The target is a Sigma-70-like protein from Dyadobacter: MTFPNQQILDRVTEGDEVAFTQLRSYFHVAAFKFCAVLLKDETEAENVINSVFNKIWNERLDLQTEGNFQSYLFSSLKDQIFGEMRKYSDPAARKQYLDRIQSFRAS

Our starting binder is a nanobody, numbered sequentially along its chain: DVQLVESGGGLVQPGGSLRLSCAASGFLGGVNFMGWFRQAPGKEREFIGAIFLRDGDIFYAVSVKGRFTISRDNSKNTLYLQMNSLRPEDTAVYYCAALRFDASIADVTLYWGQGTLVTVSS

Modelled complex:
């Protein structure tokens, strides 16, 4: 039995906020673990997740064309974190990017 | 269940080049991210660059962009880091990392190699 199933995704596409909350809650821990690999700040990780899920909701018709929601979610998280490479040419954006990138402590 | 072994570290002069390898073995199903991190003496481990295996997108930290190149050999399950124009501040232990995604339980597991030392000194 695999979540999310097509019924949940169809409900989200149709604007069902309860279904969307279920989808978000199911993936939150995995999304946070992914973002925390790359970002120093847990608040920034939550902001990325919020931004990505807001985008998913706003573009919910795209769920009909995605073959795998997990892949779509993690590609979206990756794109939000890394953005377009043009950020690296601006000194302020370059510093901001470096400040966001996780430095792991050996735990 | 995923094992990562880095190799290719060593001593090199400023301006020199070095190629690191990361051999991956074990159960690799679901590995969607492989990347390089480094830890300089007295500092926290920092991101260098990564490849996202589903779409092939490659991203680099600003400090190494244009000098370092990530590539891989799928037939050998090996990730490479070509380091050019090396500087003393690139001195660090370099680590390979992999993320495996498990869709059935919405979970992510992070795997690390043991590291390989790169020293850039005259």
């Amino acid at each position: 039995m695999t979540f999310p199933n097509q019924q949940i995704l169809d409900r989200v596409t149709e604007g069902d906020e309860v279904a969307f909350t279920q989808l978000r809650s199911y993936f939150h821990v995995a999304a946070f673990k992914f973002c925390a690999v790359l970002l120093k700040d847990e608040t920034e990780a939550e902001n990325v997740i919020n931004s990505v899920f807001n985008k998913i909701w706003n573009e919910r018709l795209d769920l009909q064309t995605e073959g795998n929601f997990q892949s779509y979610l993690f590609s979206s998280l990756k794109d939000q974190i890394f953005g377009e490479m043009r950020k690296y040419s601006d000194p302020a954006a370059r510093k901001q990017y470096l400040d966001r990138i996780q430095s792991f402590r050996a735990s | 269940d995923v094992q990562l072994v880095e190799s290719g570290g060593g001593l090199v002069q400023p301006g020199g080049s070095l190629r690191l390898s990361c051999a991956a073995s074990g159960f690799l199903g679901g590995v969607n991210f492989m990347g390089w991190f480094r830890q300089a003496p007295g500092k926290e481990r920092e991101f260098i660059g990564a490849i996202f295996l589903r779409d092939g997108d490659i991203f680099y930290a600003v400090s190494v962009k244009g000098r370092f190149t990530i590539s891989r050999d799928n037939s050998k399950n090996t990730l490479y880091l070509q380091m050019n124009s090396l500087r003393p501040e690139d001195t660090a232990v370099y680590y390979c990392a992999a993320l495996r995604f498990d869709a059935s339980i919405a979970d992510v597991t992070l795997y690390w190699g043991q590291g390989t030392l790169v020293t850039v000194s005259s």

No affinity measurements stand behind what follows; the structures and outcomes are all predictions.

In the first step, Asp55Asn in the binder's CDR2 is predicted to disfavor binding. Asp55 forms a salt bridge with the target's Lys78, and with asparagine the binder cannot be placed reliably. The two side chains are nearly the same size, so the missing charge is the likely cause. We keep the starting design.

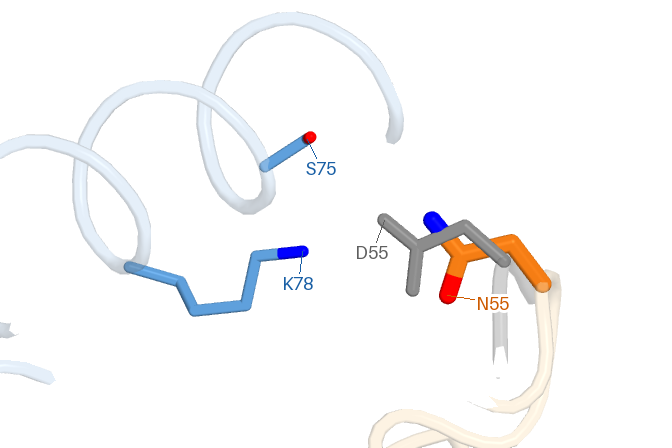
Asp55Asn near target Ser75 and Lys78, with the old side chain gray, the new one orange and target residues blue. Only one of the repeated predictions is pictured each time, with dashes for its possible hydrogen bonds; a bond that most other predictions lack is treated as absent in the text.

Moving to CDR3, there is reason to expect that Val108Leu makes binding stronger. Valine touches the target's Ala30 and Phe74, whereas leucine lies against Ala30, Lys33 and Phe34. The binder shifts, and its Phe101 trades target Phe34 for Phe27 and Ala30. Leucine's extra carbon may let it fit this helix more closely. This becomes the running best.

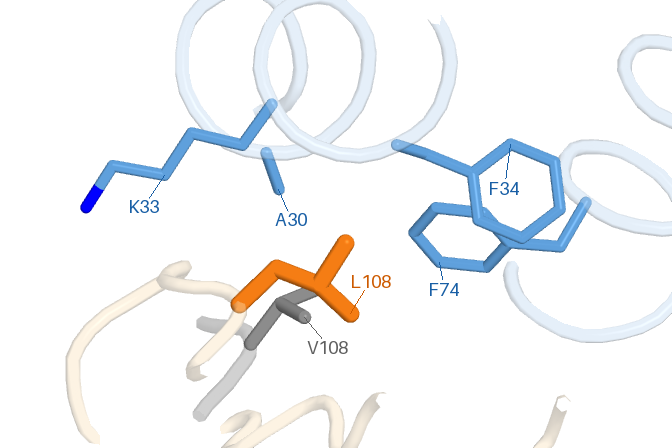
Val108Leu among target Ala30, Lys33, Phe34 and Phe74.

When Ala106Phe is modeled, the complex is severely destabilized. This CDR3 alanine rests on the target's Tyr26, and the mutant has no convincing bound arrangement. An aromatic ring might seem a natural partner for tyrosine, but there is probably too little room. Alanine stays.

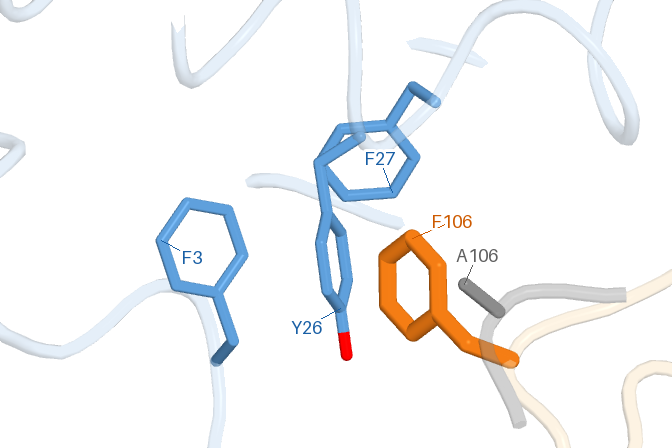
Ala106Phe with target Phe3, Tyr26 and Phe27.

For the binder carrying Phe59Leu in CDR2, the predicted association is disfavored relative to the running best. Phenylalanine spans the target's Phe82, Met85 and Arg86, and leucine misses the arginine. Elsewhere, binder Phe33 and Leu110 let go of target Leu38 and Val37. A flat ring seems to cover this patch better, so we retain it.

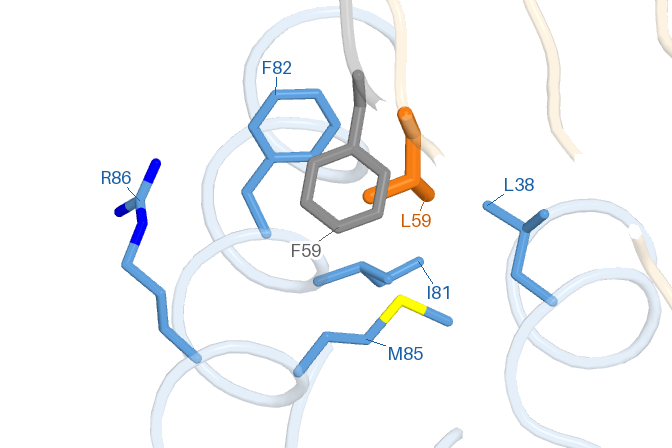
Phe59Leu beside target Phe82, Met85 and Arg86.

Owing to Phe52Trp, also in CDR2, the modeled complex weakens. Tryptophan keeps phenylalanine's contacts with target Phe34, Phe74 and Lys78 but loses Ser75, and binder Phe101 comes away from target Phe27 and Ala30. The larger ring may disturb how CDR3 sits, and we leave it behind.

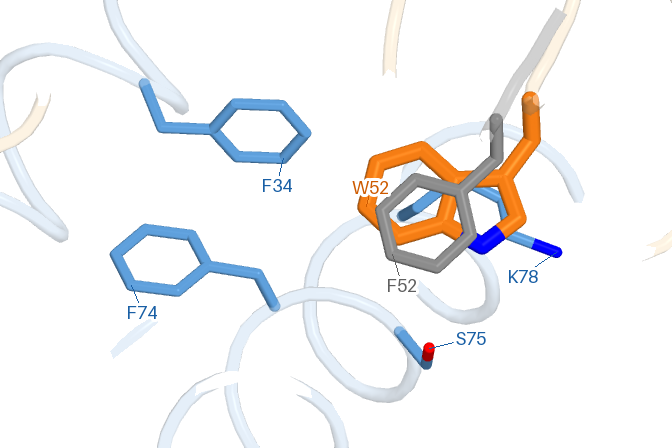
Phe52Trp among target Phe34, Phe74, Ser75 and Lys78.

The next step pairs Arg54Lys in CDR2 with the reversal Leu108Val. For binding, the pair is predicted to be harmful. Arginine hydrogen-bonds to the target's Ser71, while lysine finds no lasting partner. Valine returns to target Ala30 and Phe74, giving up Lys33 and Phe34. Undoing an earlier gain probably contributes, though we cannot say what lysine costs. Neither is kept.

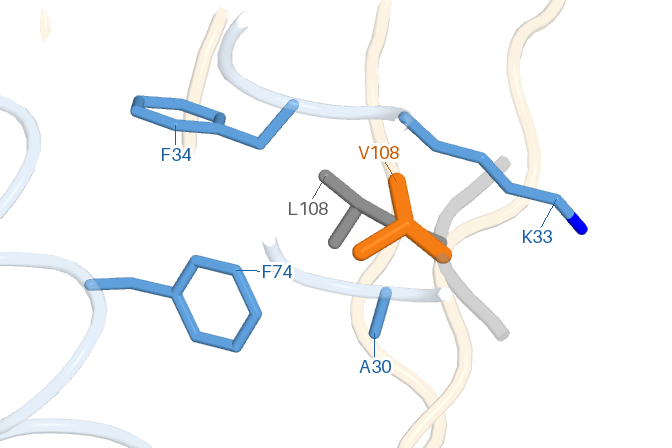
Leu108Val with target Ala30, Lys33, Phe34 and Phe74.

Together, Phe101Gln and Asp107Glu within the binder's CDR3 are computed to disfavor binding strongly. Phe101 nestles among the target's Phe27, Ala30, Gln70 and Phe74, and Asp107 makes a salt bridge to target Lys33. The mutant yields no trustworthy structure. A polar amide may suit that largely hydrophobic site poorly, or the longer acid may misplace its charge. We drop both.

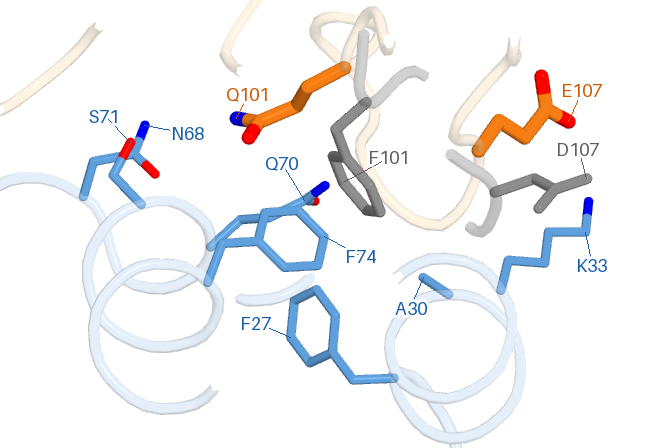
Phe101Gln and Asp107Glu near target Phe27, Ala30, Lys33, Gln70 and Phe74.

There is reason to expect that Phe52Gly with Leu108Tyr makes binding much weaker, and no dependable pose emerges. Glycine removes the ring that meets target Phe34, Phe74, Ser75 and Lys78, while tyrosine adds bulk where leucine fits against Ala30, Lys33 and Phe34. Either a cavity or crowding could be responsible. The running best stands.

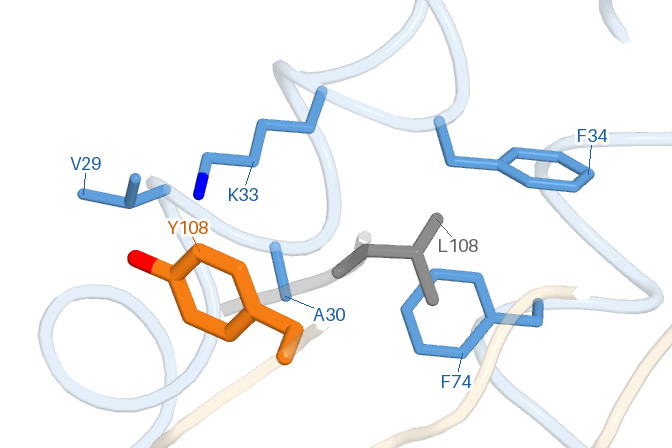
Leu108Tyr beside target Val29, Ala30, Lys33 and Phe34.

When Leu53Arg and Phe101Leu are modeled, the complex is greatly destabilized, leaving the binder's position uncertain. Leu53, in CDR2, has no consistent contact to lose, while Phe101 touches target Phe27, Ala30, Gln70 and Phe74. Suspicion again falls on losing that ring, but the new charge could matter too. Both mutations are discarded.

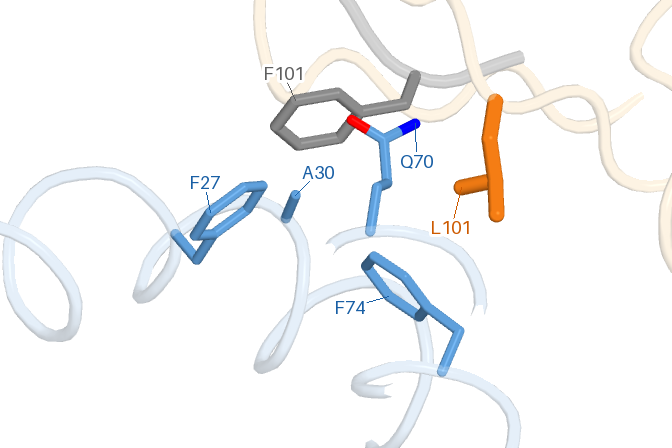
Phe101Leu among target Phe27, Ala30, Gln70 and Phe74.

For the binder carrying Phe59Trp, the computed association is less favorable than for the running best. Like leucine, tryptophan holds on to target Phe82 and Met85 and loses Arg86. Both a smaller and a larger hydrophobic residue fall short, which suggests that shape matters here. Phenylalanine remains.

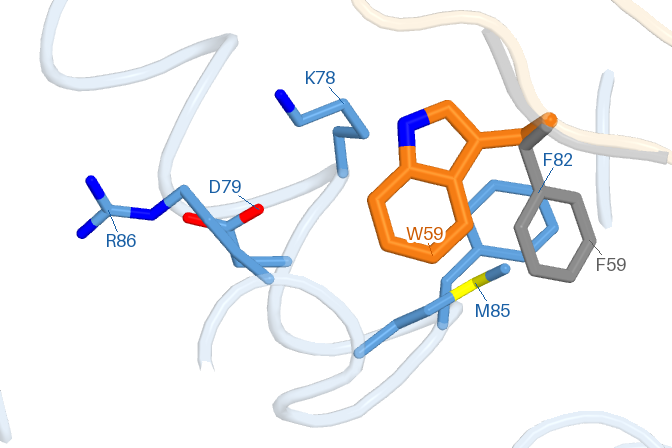
Phe59Trp near target Phe82, Met85 and Arg86, with the old binder laid onto the new pose.

Owing to Asp57Ile in CDR2, the predicted complex weakens. Aspartate has mixed surroundings: it forms a salt bridge with the target's Lys78 but lies near the like-charged Asp79. Isoleucine removes both interactions and only grazes Lys78, while binder Phe59 loses target Arg86. The attraction apparently outweighs the repulsion, and we keep aspartate.

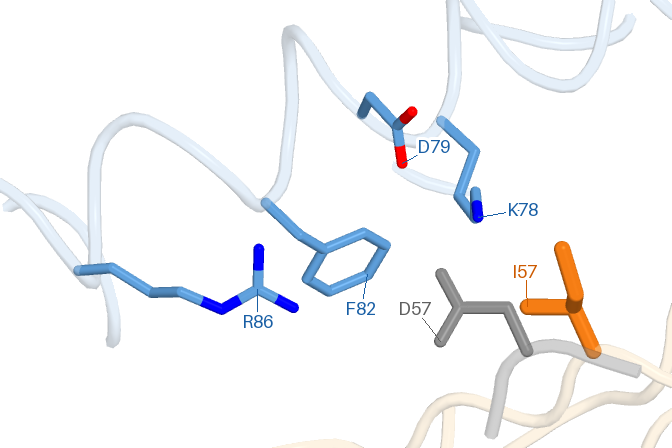
Asp57Ile with target Lys78, Asp79, Phe82 and Arg86.

Now take Asn32Leu in CDR1 together with Arg54His. For binding, this pair is predicted to be beneficial. Asparagine hardly reaches the target's Phe34 and Phe74, whereas leucine settles against both. Histidine stays against target Ser71 without arginine's hydrogen bond. Elsewhere, binder Asp107 packs onto target Lys33, and some contacts with target Val37, Leu38 and Arg86 lapse. Covering the aromatic rings plausibly helps, but neither mutation is tested alone. Both enter the running best.

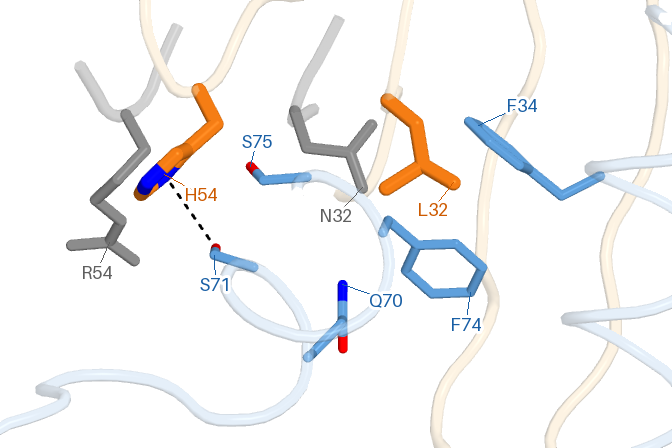
Arg54His and Asn32Leu near target Phe34, Ser71, Phe74 and Ser75.

Leu108Glu, within the binding region, is expected to disfavor binding heavily. Of leucine's partners on the target, Ala30, Lys33 and Phe34, glutamate retains only the lysine, and binder Asp107 loses its packing there. No new salt bridge appears, so we are probably putting an uncompensated charge on a nonpolar surface. Leucine stays.

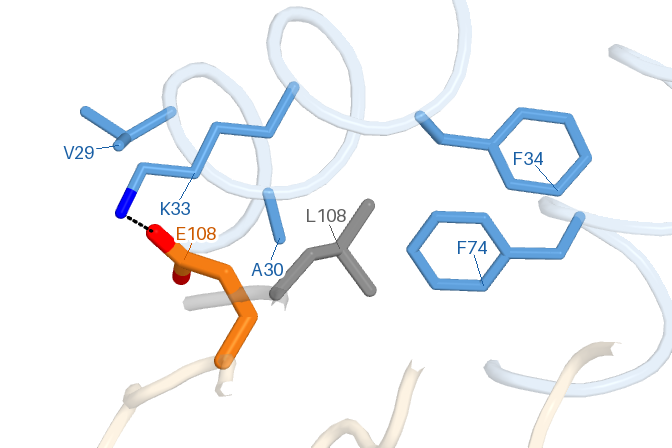
Leu108Glu beside target Ala30, Lys33 and Phe34.

There is reason to expect that Phe52Leu makes binding stronger. Leucine touches target Phe34 and Lys78 just as phenylalanine does, but the binder repositions. Its Phe33 and Phe37 regain target Leu38 and Val37, and its His54 hydrogen-bonds to target Ser75. In exchange, binder Asp55 loses its bridge to Lys78, and binder Phe101 leaves Phe74. A somewhat smaller hydrophobic residue may allow better seating overall. We carry it forward.

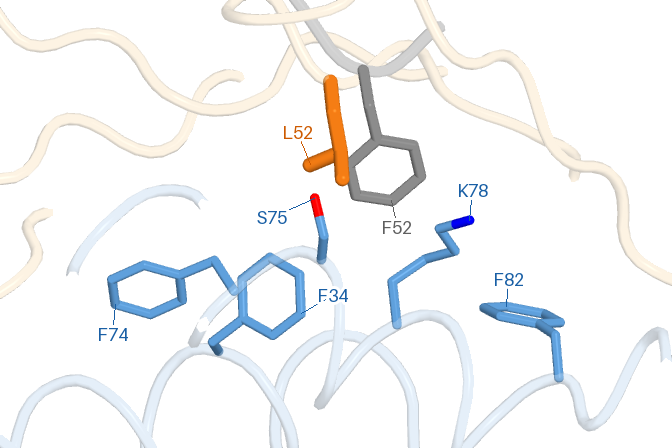
Phe52Leu among target Phe34, Phe74, Ser75 and Lys78.

When Leu108Glu and Leu110Ile are modeled together in CDR3, the complex is sharply destabilized, with no well-defined pose. Beforehand, Leu108 lies along target Ala30, Lys33 and Phe34, and Leu110 meets target Val37. Glutamate has already been very damaging alone, making it the likelier cause. We set the pair aside.

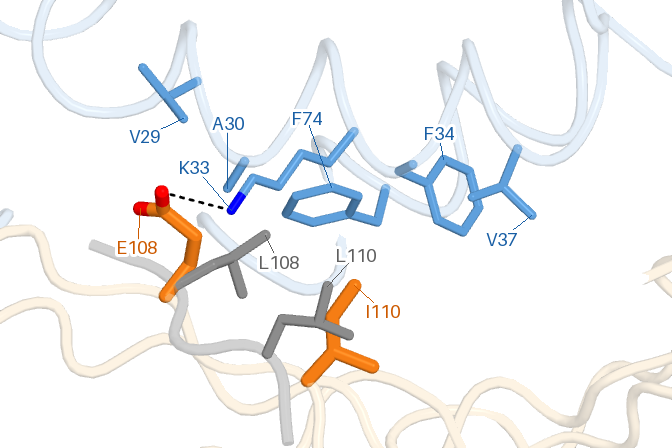
Leu108Glu and Leu110Ile with target Ala30, Lys33, Phe34 and Val37.

For the binder carrying Ala103Pro and Leu110Ile, both in CDR3, the predicted association is favored over the running best. Proline preserves alanine's backbone hydrogen bond to target Tyr26, and isoleucine still meets Val37. As the pose adjusts, the binder's framework Trp112 reaches Val37 while its Leu99 withdraws, and its Leu32 picks up contact with target Phe34. Proline may stiffen the loop, or isoleucine may pack more neatly; we cannot separate the two. Both are adopted.

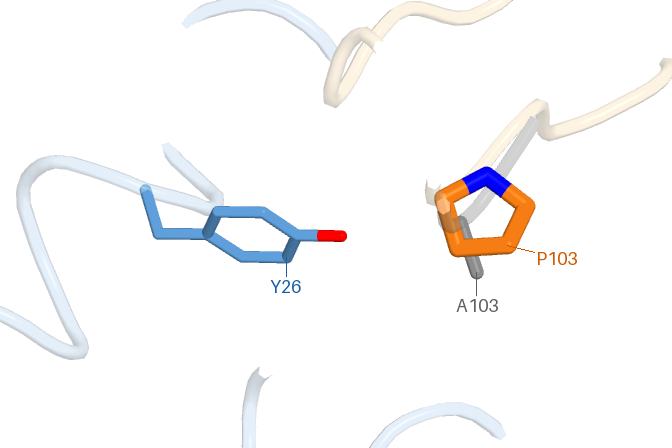
Ala103Pro beside target Tyr26.

With Gly29Ser in CDR1, the modeled complex holds about as well as before. Neither residue makes a persistent contact with the target, which probably explains why a small polar side chain changes so little. The running best keeps glycine.

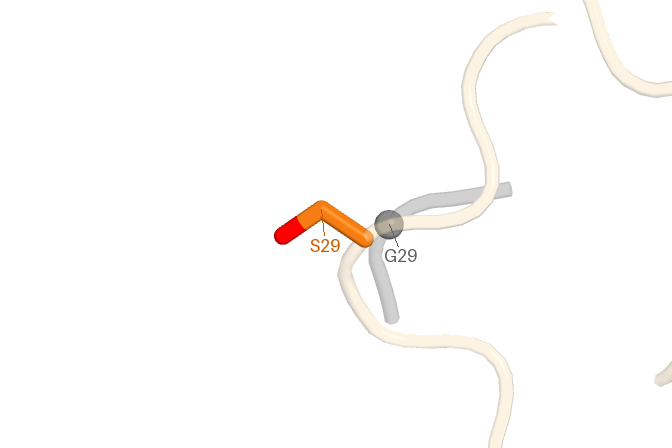
Gly29Ser, with no target residue close enough to draw.

For binding, Leu32Trp combined with Leu108Tyr is predicted to be very harmful. Leu32 touches target Phe34 and Phe74, while Leu108 touches target Ala30, Lys33 and Phe34 and makes a backbone hydrogen bond to Lys33. With the large rings, no reliable placement is found, possibly because they crowd the space around Phe34. Both leucines remain.

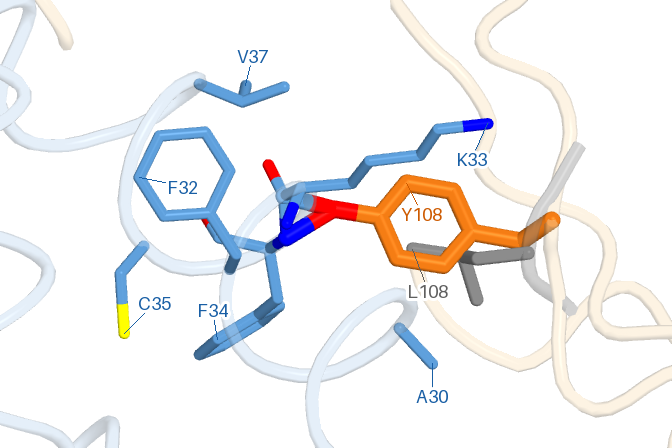
Leu108Tyr near target Ala30, Lys33, Phe34 and Val37.

Phe59Tyr, within the binder's CDR2, is computed to disfavor binding. Tyrosine keeps phenylalanine's contacts with target Lys78 and Phe82 and even adds a hydrogen bond to Lys78. The binder shifts, restoring its Asp55 salt bridge and its Phe101 contact with target Phe74. However, its Leu32 and Leu52 both leave target Phe34, and its His54 loses the bond to target Ser75. Those losses seem to outweigh the gains, so phenylalanine stays.

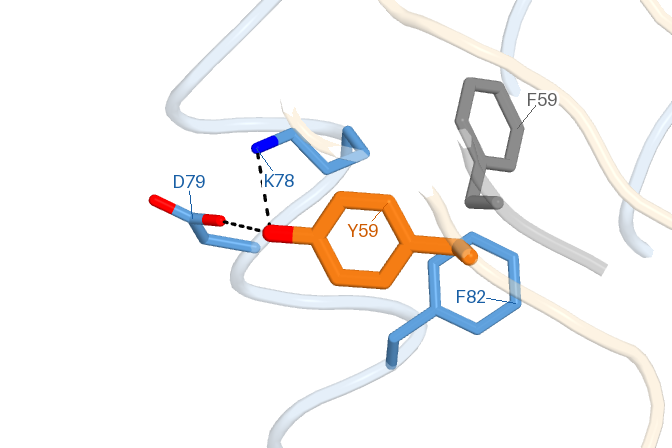
Phe59Tyr with target Lys78, Asp79 and Phe82.

The best design overall carries Asn32Leu, Phe52Leu, Arg54His, Ala103Pro, Val108Leu and Leu110Ile. It is predicted to bind far better than the start, and its interface is modeled with confidence.

Here is its sequence: DVQLVESGGGLVQPGGSLRLSCAASGFLGGVLFMGWFRQAPGKEREFIGAILLHDGDIFYAVSVKGRFTISRDNSKNTLYLQMNSLRPEDTAVYYCAALRFDPSIADLTIYWGQGTLVTVSS

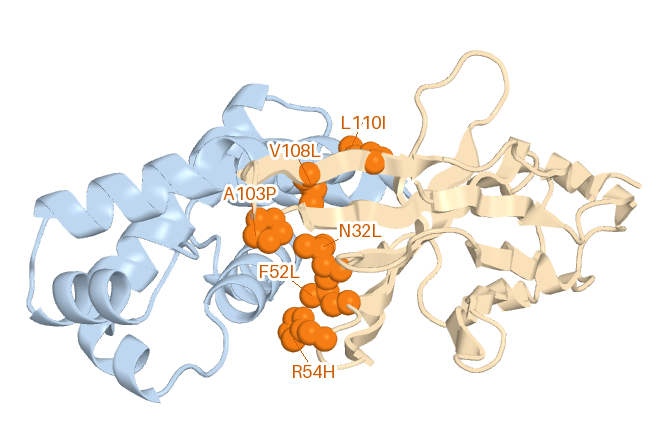
The whole final complex, with the target pale blue, the binder pale orange and side chains that differ from the start as orange spheres.

So what does this target want? The predictions favor hydrophobic side chains of well-matched size against its helices. Leucines at binder positions 32, 52 and 108 gather around the target's Phe34. Phenylalanine is preferred at binder position 59, against target Phe82, and probably at 101, against target Tyr26, Phe27, Ala30 and Gln70, although that ring is only ever replaced alongside another mutation. CDR3 does best with a small alanine at 106, and with Pro103 and Ile110 as a pair.

Around that core, the favored binder has Asp57 and Asp107 facing the target's Lys78 and Lys33, and His54 bonding to the target's Ser75. It also retains Asp55, although that salt bridge is absent from the final model.

The predictions argue against extra bulk at binder positions 52, 59 and 106, and probably at 108. They also discourage glutamate at 108 and removing the charge at 55 or 57. And an added hydrogen bond appears to be a poor trade when it costs packing around the target's Phe34.